Side-chain replacements in a minibinder against PqqC

A leucine on a helix of the target, the pyrroloquinoline-quinone synthase PqqC from Streptomyces, lay at the centre of a nonpolar patch bordered by charged and polar side chains. The binder was a three-helix protein of 66 residues. All structures were modelled and all effects on binding predicted by scoring them; nothing was measured.

Target sequence: MTTTTAPETALPPLAGGLADAPGPCGEEELETRLRELAAARYHDRHPFNQRMHRGELSPGELRTWVANRFYYQCNIPVKDALVLAKLPLPAQRRSWVRRIQDHDGVDGQEGGIERWLRLGEAVGLDRQDLLAHRHLLPGVRLAVDGYVNFCRNGNALEAVASSLTELCAPSIMLTRLETFPVHYPWIDTAGLSYFRNRVPQGRRDGSEALSWVKQWAVSSEQQRRALAALSFKCDVLWALLDSVQGAASRQGAP

Starting binder: MSVRERLRRRAENVLDGARERVGYEGYSEEEREEEREKLERLLRIAEVFFHMLDNGTEALARYFAR

Co-folded model of the target and the binder:
């Protein structure tokens, strides 16, 4: 019977960005702090997403986003494999492997990466261009690679806590399911299957990760690291959109 | 140039572009502050990435060079 968490692998804390919490708090207060941080910092608040949901993106802006988000999508199973390797208990690993299967597919069932490719085709992108990452922006590459590295070298608490943006994923996917047919009727609704599948998957993933983080993060330092990890993931997602927005605007910029 | 040097240069090019935008004189003060926030975010991400380059294995560096 394996009863202990693997030894922590220290990454240097990120400079700035999040004030230290007071001394340790209970599980309920920690959950409140994590949820409030995500609500304040999650990329649903980014101007690009807000424009998307109001129907204000051109087809070219949508294509830029879909093509660049695809790099992130391809790296989800990679970072999840790195997290999986940190989990000491077979039950934890059995649960976490579902995330990889959801994106890569399993037992002949396609996963989220294929569904994203179908969204790409539905917005007018070429599948082979997507697979070759021909539209990948340098800022998106940096953000996504930075996140993969964070999960590789962080401890289990930090890597799992960074995934708590999944608490917000169902809401943004529901918003897209509601708004895309209204604002972008030229997109075949069969191309929106990624959004549909992520609603229940995000609920499961967020709930599980939150349960583990509350259980593990009992010291002031552990709680600080969990909040910092979530904040870092919010930075990654926001920076991805900063790059996409900048590229979409630069027709005529220096 | 080594793999690590190429990866560092790639990340630094992204940061240099962000610095140029912060310094662009055609922006309003509000626009410049927005660009500062973007740069600060990129610097936090790059710090984690540079830490890997300074302390990571050759295999890890090659993964990110893809």
């Amino acid at each position: 019977m394996t009863t202990t968490t693997a030894p922590e692998t220290a990454l240097p804390p990120l400079a700035g960005g999040l004030a230290d919490a007071p001394g340790p708090c209970g599980e309920e207060e920690l959950e409140t702090r994590l949820r409030e941080l995500a609500a304040a910092r999650y990329h649903d608040r980014h101007p690009f997403n807000q424009r998307m949901h109001r129907g204000e993106l051109s087809p070219g802006e949508l294509r830029t986003w879909v093509a660049n988000r695809f790099y992130y999508q391809c790296n989800i199973p990679v970072k999840d494999a790195l997290v999986l390797a940190k989990l000491p208990l077979p039950a934890q690993r059995r649960s976490w492997v579902r995330r990889i299967q959801d994106h890569d597919g399993v037992d002949g069932q396609e996963g989220g990466i294929e569904r994203w490719l179908r969204l790409g085709e539905a917005v007018g992108l070429d599948r082979q261009d997507l697979l070759a990452h021909r539209h990948l922006l340098p800022g998106v590459r940096l953000a996504v690679d930075g996140y993969v590295n964070f999960c590789r070298n962080g401890n289990a608490l930090e890597a799992v806590a960074s995934s708590l943006t999944e608490l917000c994923a169902p809401s943004i996917m529901l918003t897209r399911l509601e708004t895309f047919p209204v604002h972008y009727p030229w997109i075949d609704t069969a191309g929106l299957s990624y959004f549909r599948n992520r609603v229940p998957q995000g609920r499961r993933d967020g709930s599980e990760a939150l349960s583990w983080v509350k259980q593990w993060a009992v010291s002031s330092e552990q709680q600080r690291r969990a909040l910092a990890a979530l904040s870092f993931k919010c930075d990654v997602l926001w920076a991805l959109l900063d790059s996409v927005q900048g590229a979409a605007s630069r027709q005529g910029a220096p | 140039m080594s793999v690590r040097e190429r990866l560092r240069r790639r990340a630094e090019n992204v940061l240099d572009g962000a610095r140029e935008r912060v310094g662009y004189e055609g922006y309003s003060e509000e626009e410049r502050e927005e660009e500062r926030e973007k740069l600060e975010r990129l610097l936090r991400i790059a710090e984690v990435f540079f830490h890997m380059l300074d302390n990571g294995t050759e295999a890890l560096a090659r993964y990110f060079a893809r």

That leucine, target Leu142, met binder Val14, Ile45 and Phe49. Nearby, binder Arg41 and Arg44 formed salt bridges with target Asp242 and Asp235, respectively. Each round altered the running best, initially the starting binder.

1. R44N, I45H and M52N, all in helix 2, were predicted to be severely damaging. Binder Arg44 had paired with target Asp235, Ile45 had nestled among target Leu142, Ala143, Phe232, Asp235 and Val236, and Met52 had rested on target Asn149. The variant could not be placed reliably, perhaps because it lost a salt bridge and a nonpolar anchor together.

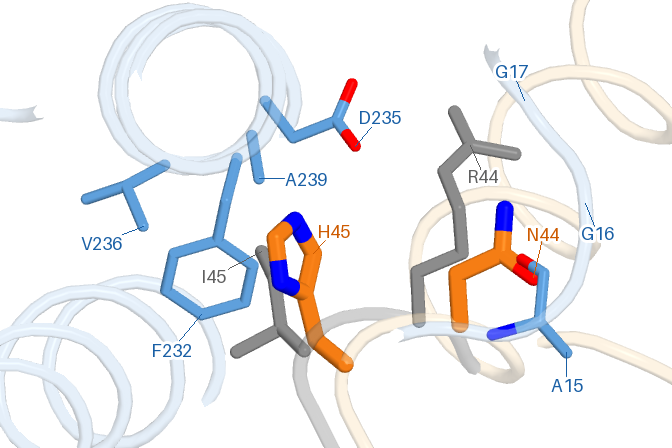
I45H and R44N overlaid on the earlier pose, with old side chains gray, new ones orange and target residues, including Phe232, Asp235 and Val236, blue. Dashes in these pictures mark polar contacts in a single prediction; the description keeps to bonds found in a majority of the models.

2. With V14W and I45M, predicted affinity was far lower. Binder Val14, in helix 1, had touched target Pro138, Gly139 and Leu142. No dependable pose emerged, although both replacements were nonpolar, suggesting that shape mattered too.

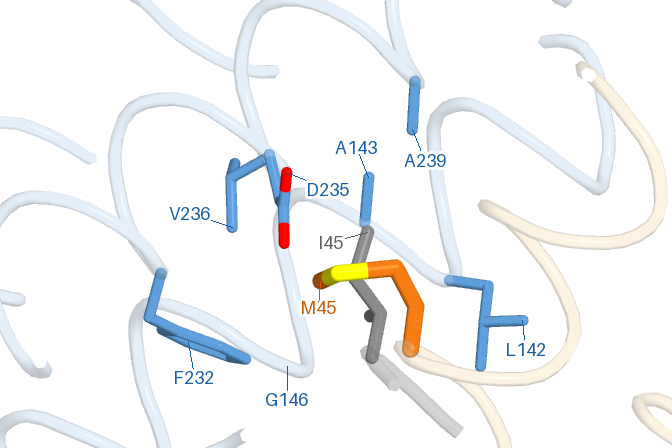
I45M among target Leu142, Ala143, Phe232 and Val236.

3. L42A and E47D, in helix 2, were expected to hurt greatly. Binder Leu42 had grazed target Leu142 and Ala239, whereas alanine reached only Leu142; Asp47 lost the glutamate's faint contact with target Pro13. The binder shifted, and helix 1 lost contacts with target Pro138 and Arg141, so the longer side chains may have helped set its position.

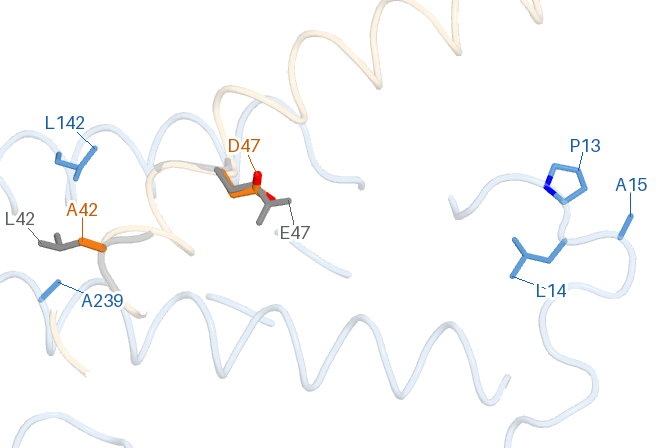
E47D and L42A with target Pro13, Leu142 and Ala239.

4. T57D was predicted to be advantageous and entered the running best. In a binder loop, threonine had made no lasting target contact, while aspartate just reached target Arg152. Attraction between opposite charges was a plausible cause.

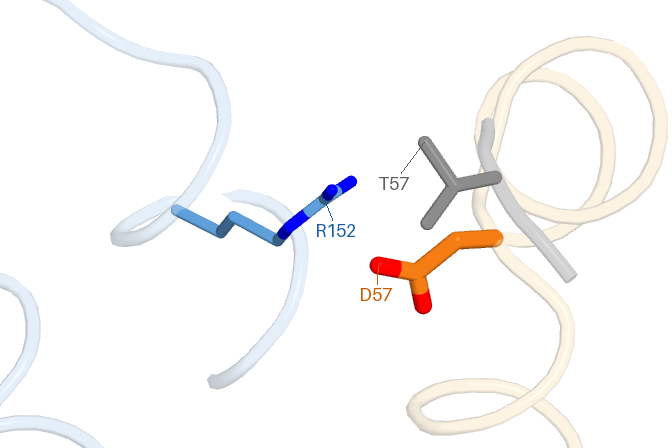
T57D beside target Arg152.

5. I45H with L60W was far inferior by the score. Binder Ile45 had occupied the nonpolar patch, and Leu60, in helix 3, had leaned on target Arg152. The variant's placement was uncertain; a polar histidine, a bulky tryptophan or both could have been responsible.

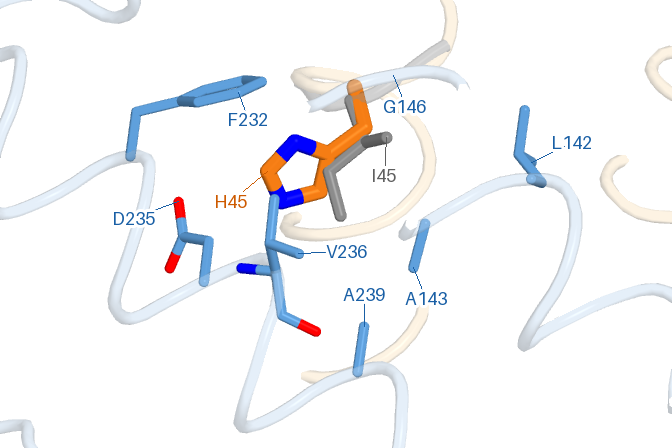
I45H overlaid on the earlier pose, near target Leu142, Phe232 and Val236.

6. R62E was predicted to be tolerated, leaving the outcome about the same, and was not kept. Neither side chain at this helix 3 position engaged the target steadily. Binder Arg21 no longer lay near the like-charged target Arg250, to no evident benefit.

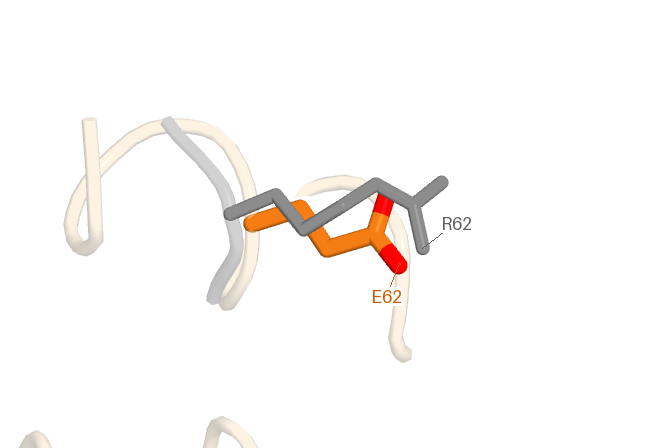
R62E, with no target residue near enough to draw.

7. R10D, M52S and D57Q lowered predicted affinity. Binder Asp10, in helix 1, lost the arginine's contact with target Arg141, and Gln57 lost touch with target Arg152. Binder Ser52 stayed against target Asn149 and added a hydrogen bond to target Asn153. That bond apparently could not offset the losses, which extended to binder Leu60 and Tyr63.

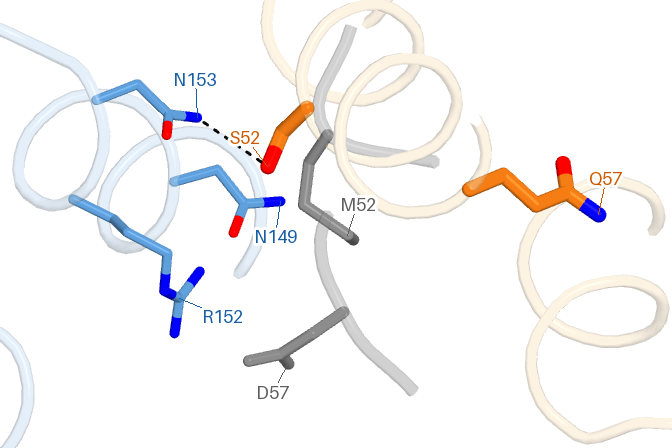
M52S and D57Q with target Asn149, Arg152 and Asn153.

8. K38N with Y63R was superior by the score, and both were carried forward. Binder residue 38, in helix 2, remained against target Asp242. In helix 3, Tyr63 had hydrogen-bonded to target Asn75 and touched target Val78; Arg63 instead approached the like-charged target Arg152, which hardly explained a gain. A new contact between binder Ala46 and target Leu142 may have contributed.

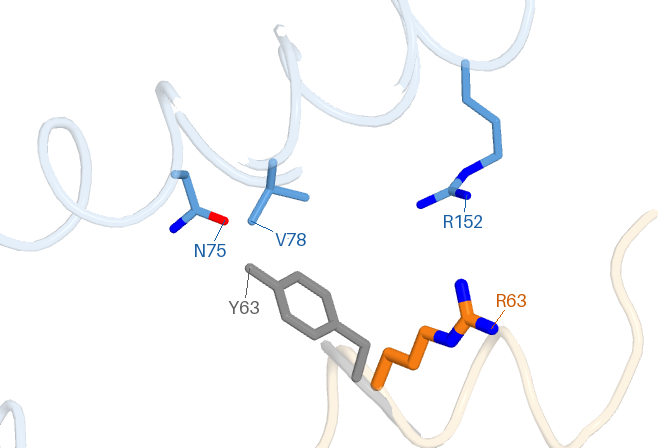
Y63R with target Asn75, Val78 and Arg152.

9. G23Q, in helix 1, was predicted to be very damaging. Neither residue held a target contact. Elsewhere, binder Ala46 left target Leu142 and binder Phe64 left target Asn149, although backbone hydrogen bonds formed. Glycine may have permitted a local conformation that glutamine disfavored.

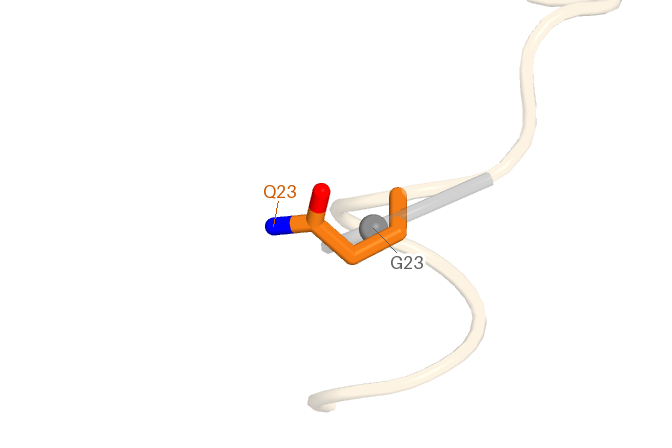
G23Q, with no target residue within drawing range.

10. R10D, I45D and R66V gave much lower predicted affinity. Binder Arg10 and, faintly, the terminal Arg66 had touched target Arg141. No credible complex resulted. Burying a carboxylate in place of binder Ile45, beside target Asp235, was a likely cost, though it was not tested alone.

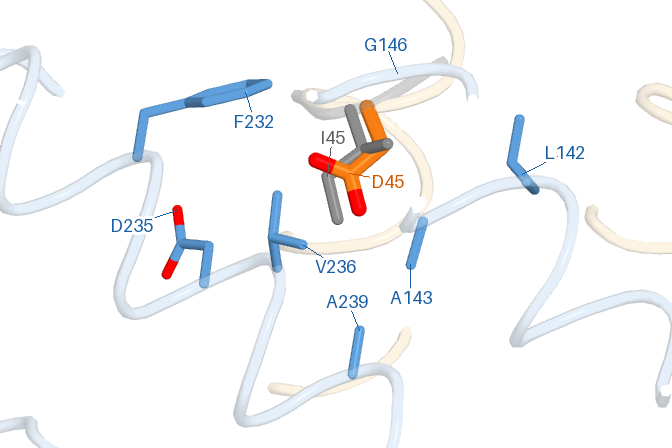
I45D overlaid on the earlier pose, near target Leu142, Phe232 and Asp235.

11. R10E and R44H were expected to hurt substantially. Binder Glu10 turned a like-charge pairing with target Arg141 into a salt bridge, while His44 gave up the bridge to target Asp235 and lay against target Phe232. Binder Ile45 and Ala46 also lost nonpolar contacts, so the new bridge seemed a poor exchange.

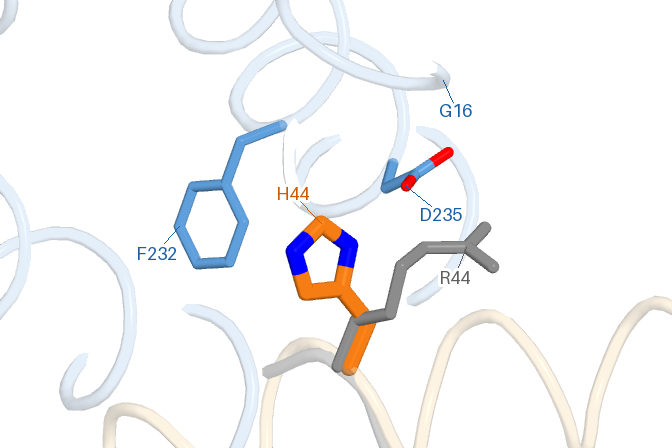
R44H with target Phe232 and Asp235.

12. R10D, F49I and H51W were together far inferior by the score. Binder Asp10 disengaged from target Arg141. In helix 2, Ile49 kept target Asp145 but traded Leu142 for Gly146, and Trp51 touched target Pro12 and Asn153 without the histidine's hydrogen bond to the latter. Any of these losses could have mattered.

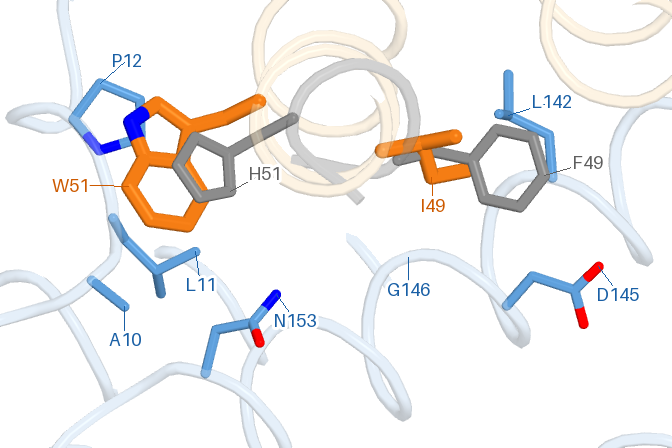
H51W and F49I with target Pro12, Leu142, Asp145 and Asn153.

13. Predicted affinity was lower with L42F, F49Y and H51E. Binder Phe42 settled against target Gly139 and Ala239, and Tyr49 retained the phenylalanine's partners, but Glu51 lost target Pro12 and Asn153. The added packing may have been outweighed by removing the histidine or accommodating larger side chains.

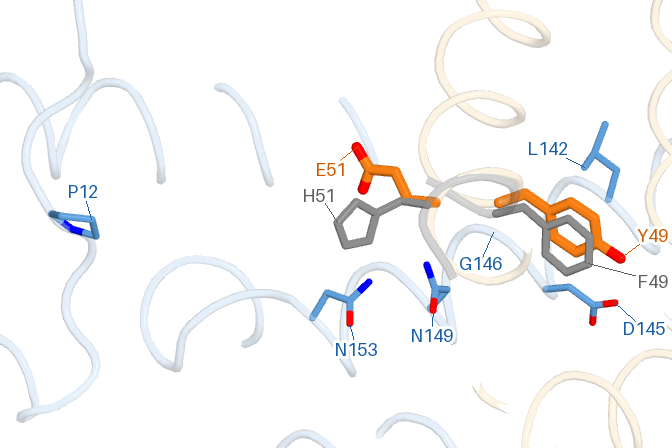
F49Y and H51E with target Pro12, Leu142, Asp145 and Asn153.

14. N38K with A46D was predicted to be highly damaging. Binder Lys38 touched target Asp242 as asparagine had, whereas Asp46, in helix 2, lost the alanine's contact with target Leu142. Since earlier running bests had carried Lys38, a charge beside the nonpolar patch was the likelier cause.

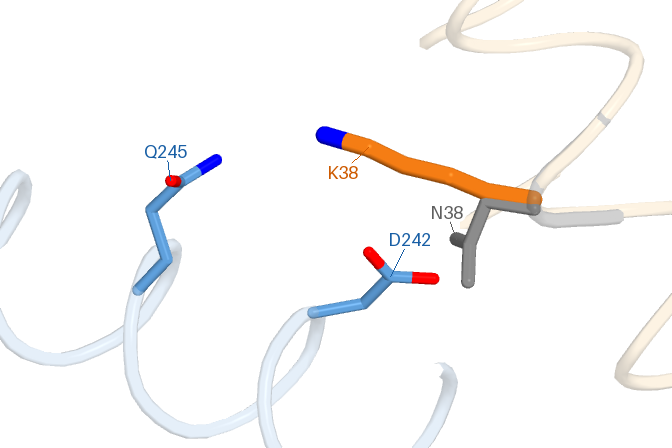
N38K with target Asp242 and Gln245.

15. M52F was expected to hurt. Both side chains rested on target Asn149, and binder Arg63 moved away from target Arg152. These contacts did not explain the decline, though a rigid ring may have fitted less well than flexible methionine.

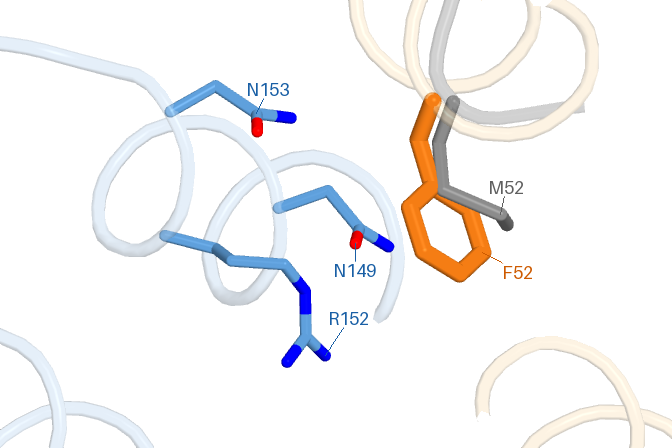
M52F with target Asn149, Arg152 and Asn153.

16. A46F and E47F sharply lowered predicted affinity. Binder Ala46 had sat against target Leu142, while Glu47 had no persistent partner. The variant found no convincing pose, possibly because a ring at position 46 crowded the interface.

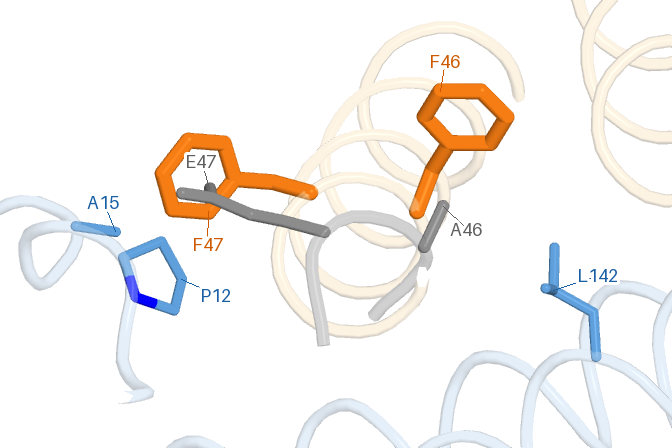
E47F and A46F with target Pro12, Ala15 and Leu142.

17. N38K, A61V and R62E were together expected to help and gave the new running best. Binder residue 38 still touched target Asp242, and helix 3 positions 61 and 62 had no stable target contact before or after. The contacts left the gain unexplained, and no single replacement could be credited.

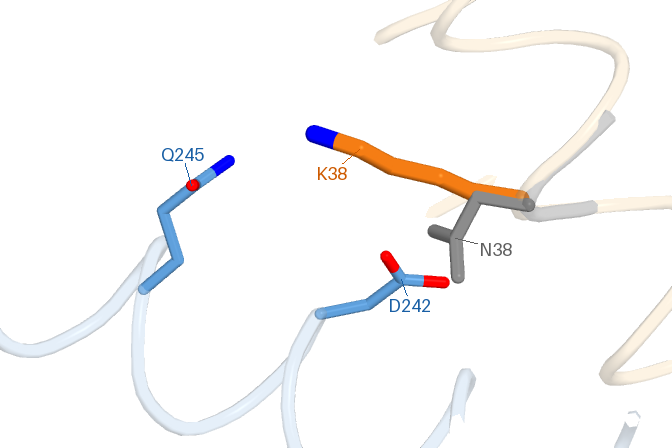
N38K beside target Asp242 and Gln245.

The best design overall carried T57D, A61V, R62E and Y63R, with Lys38 restored. Its interface was confidently modelled, and its predicted affinity was far higher than at the start.

Final binder: MSVRERLRRRAENVLDGARERVGYEGYSEEEREEEREKLERLLRIAEVFFHMLDNGDEALVERFAR

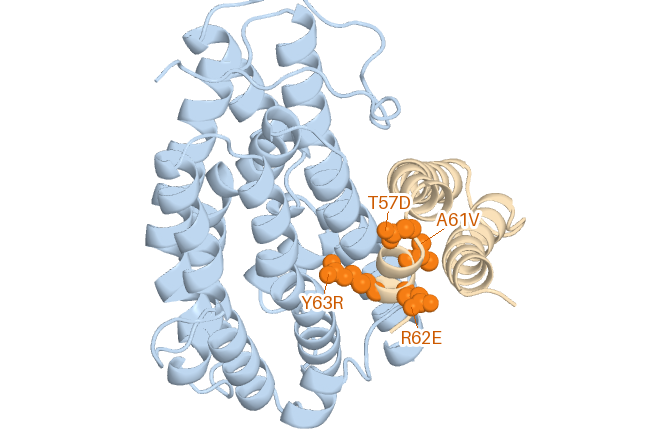
The final complex, with the target pale blue, the binder pale orange and side chains that differ from the start as orange spheres.

The predictions favored an interface carried by binder helix 2, with branched, nonpolar Ile45 and Val48 against target Phe232 and its neighbours, and small Ala46 and aromatic Phe49 against target Leu142, joined by compact Val14 from helix 1. Around this core, they favored positive binder Arg41 and Arg44 facing target Asp242 and Asp235, flexible Met52 on target Asn149, and an acidic residue 57 near target Arg152. Nonpolar binder Leu60 and Phe64 added contacts from helix 3.

The predictions disfavored variants with polar or reshaped side chains at binder position 45, charge or bulk at 46, or no arginine at 44, although that evidence came from combined replacements. G23Q and M52F were each unfavorable alone. A new salt bridge or hydrogen bond did not ensure a better result, and every predicted gain came from peripheral replacements that left the nonpolar core intact.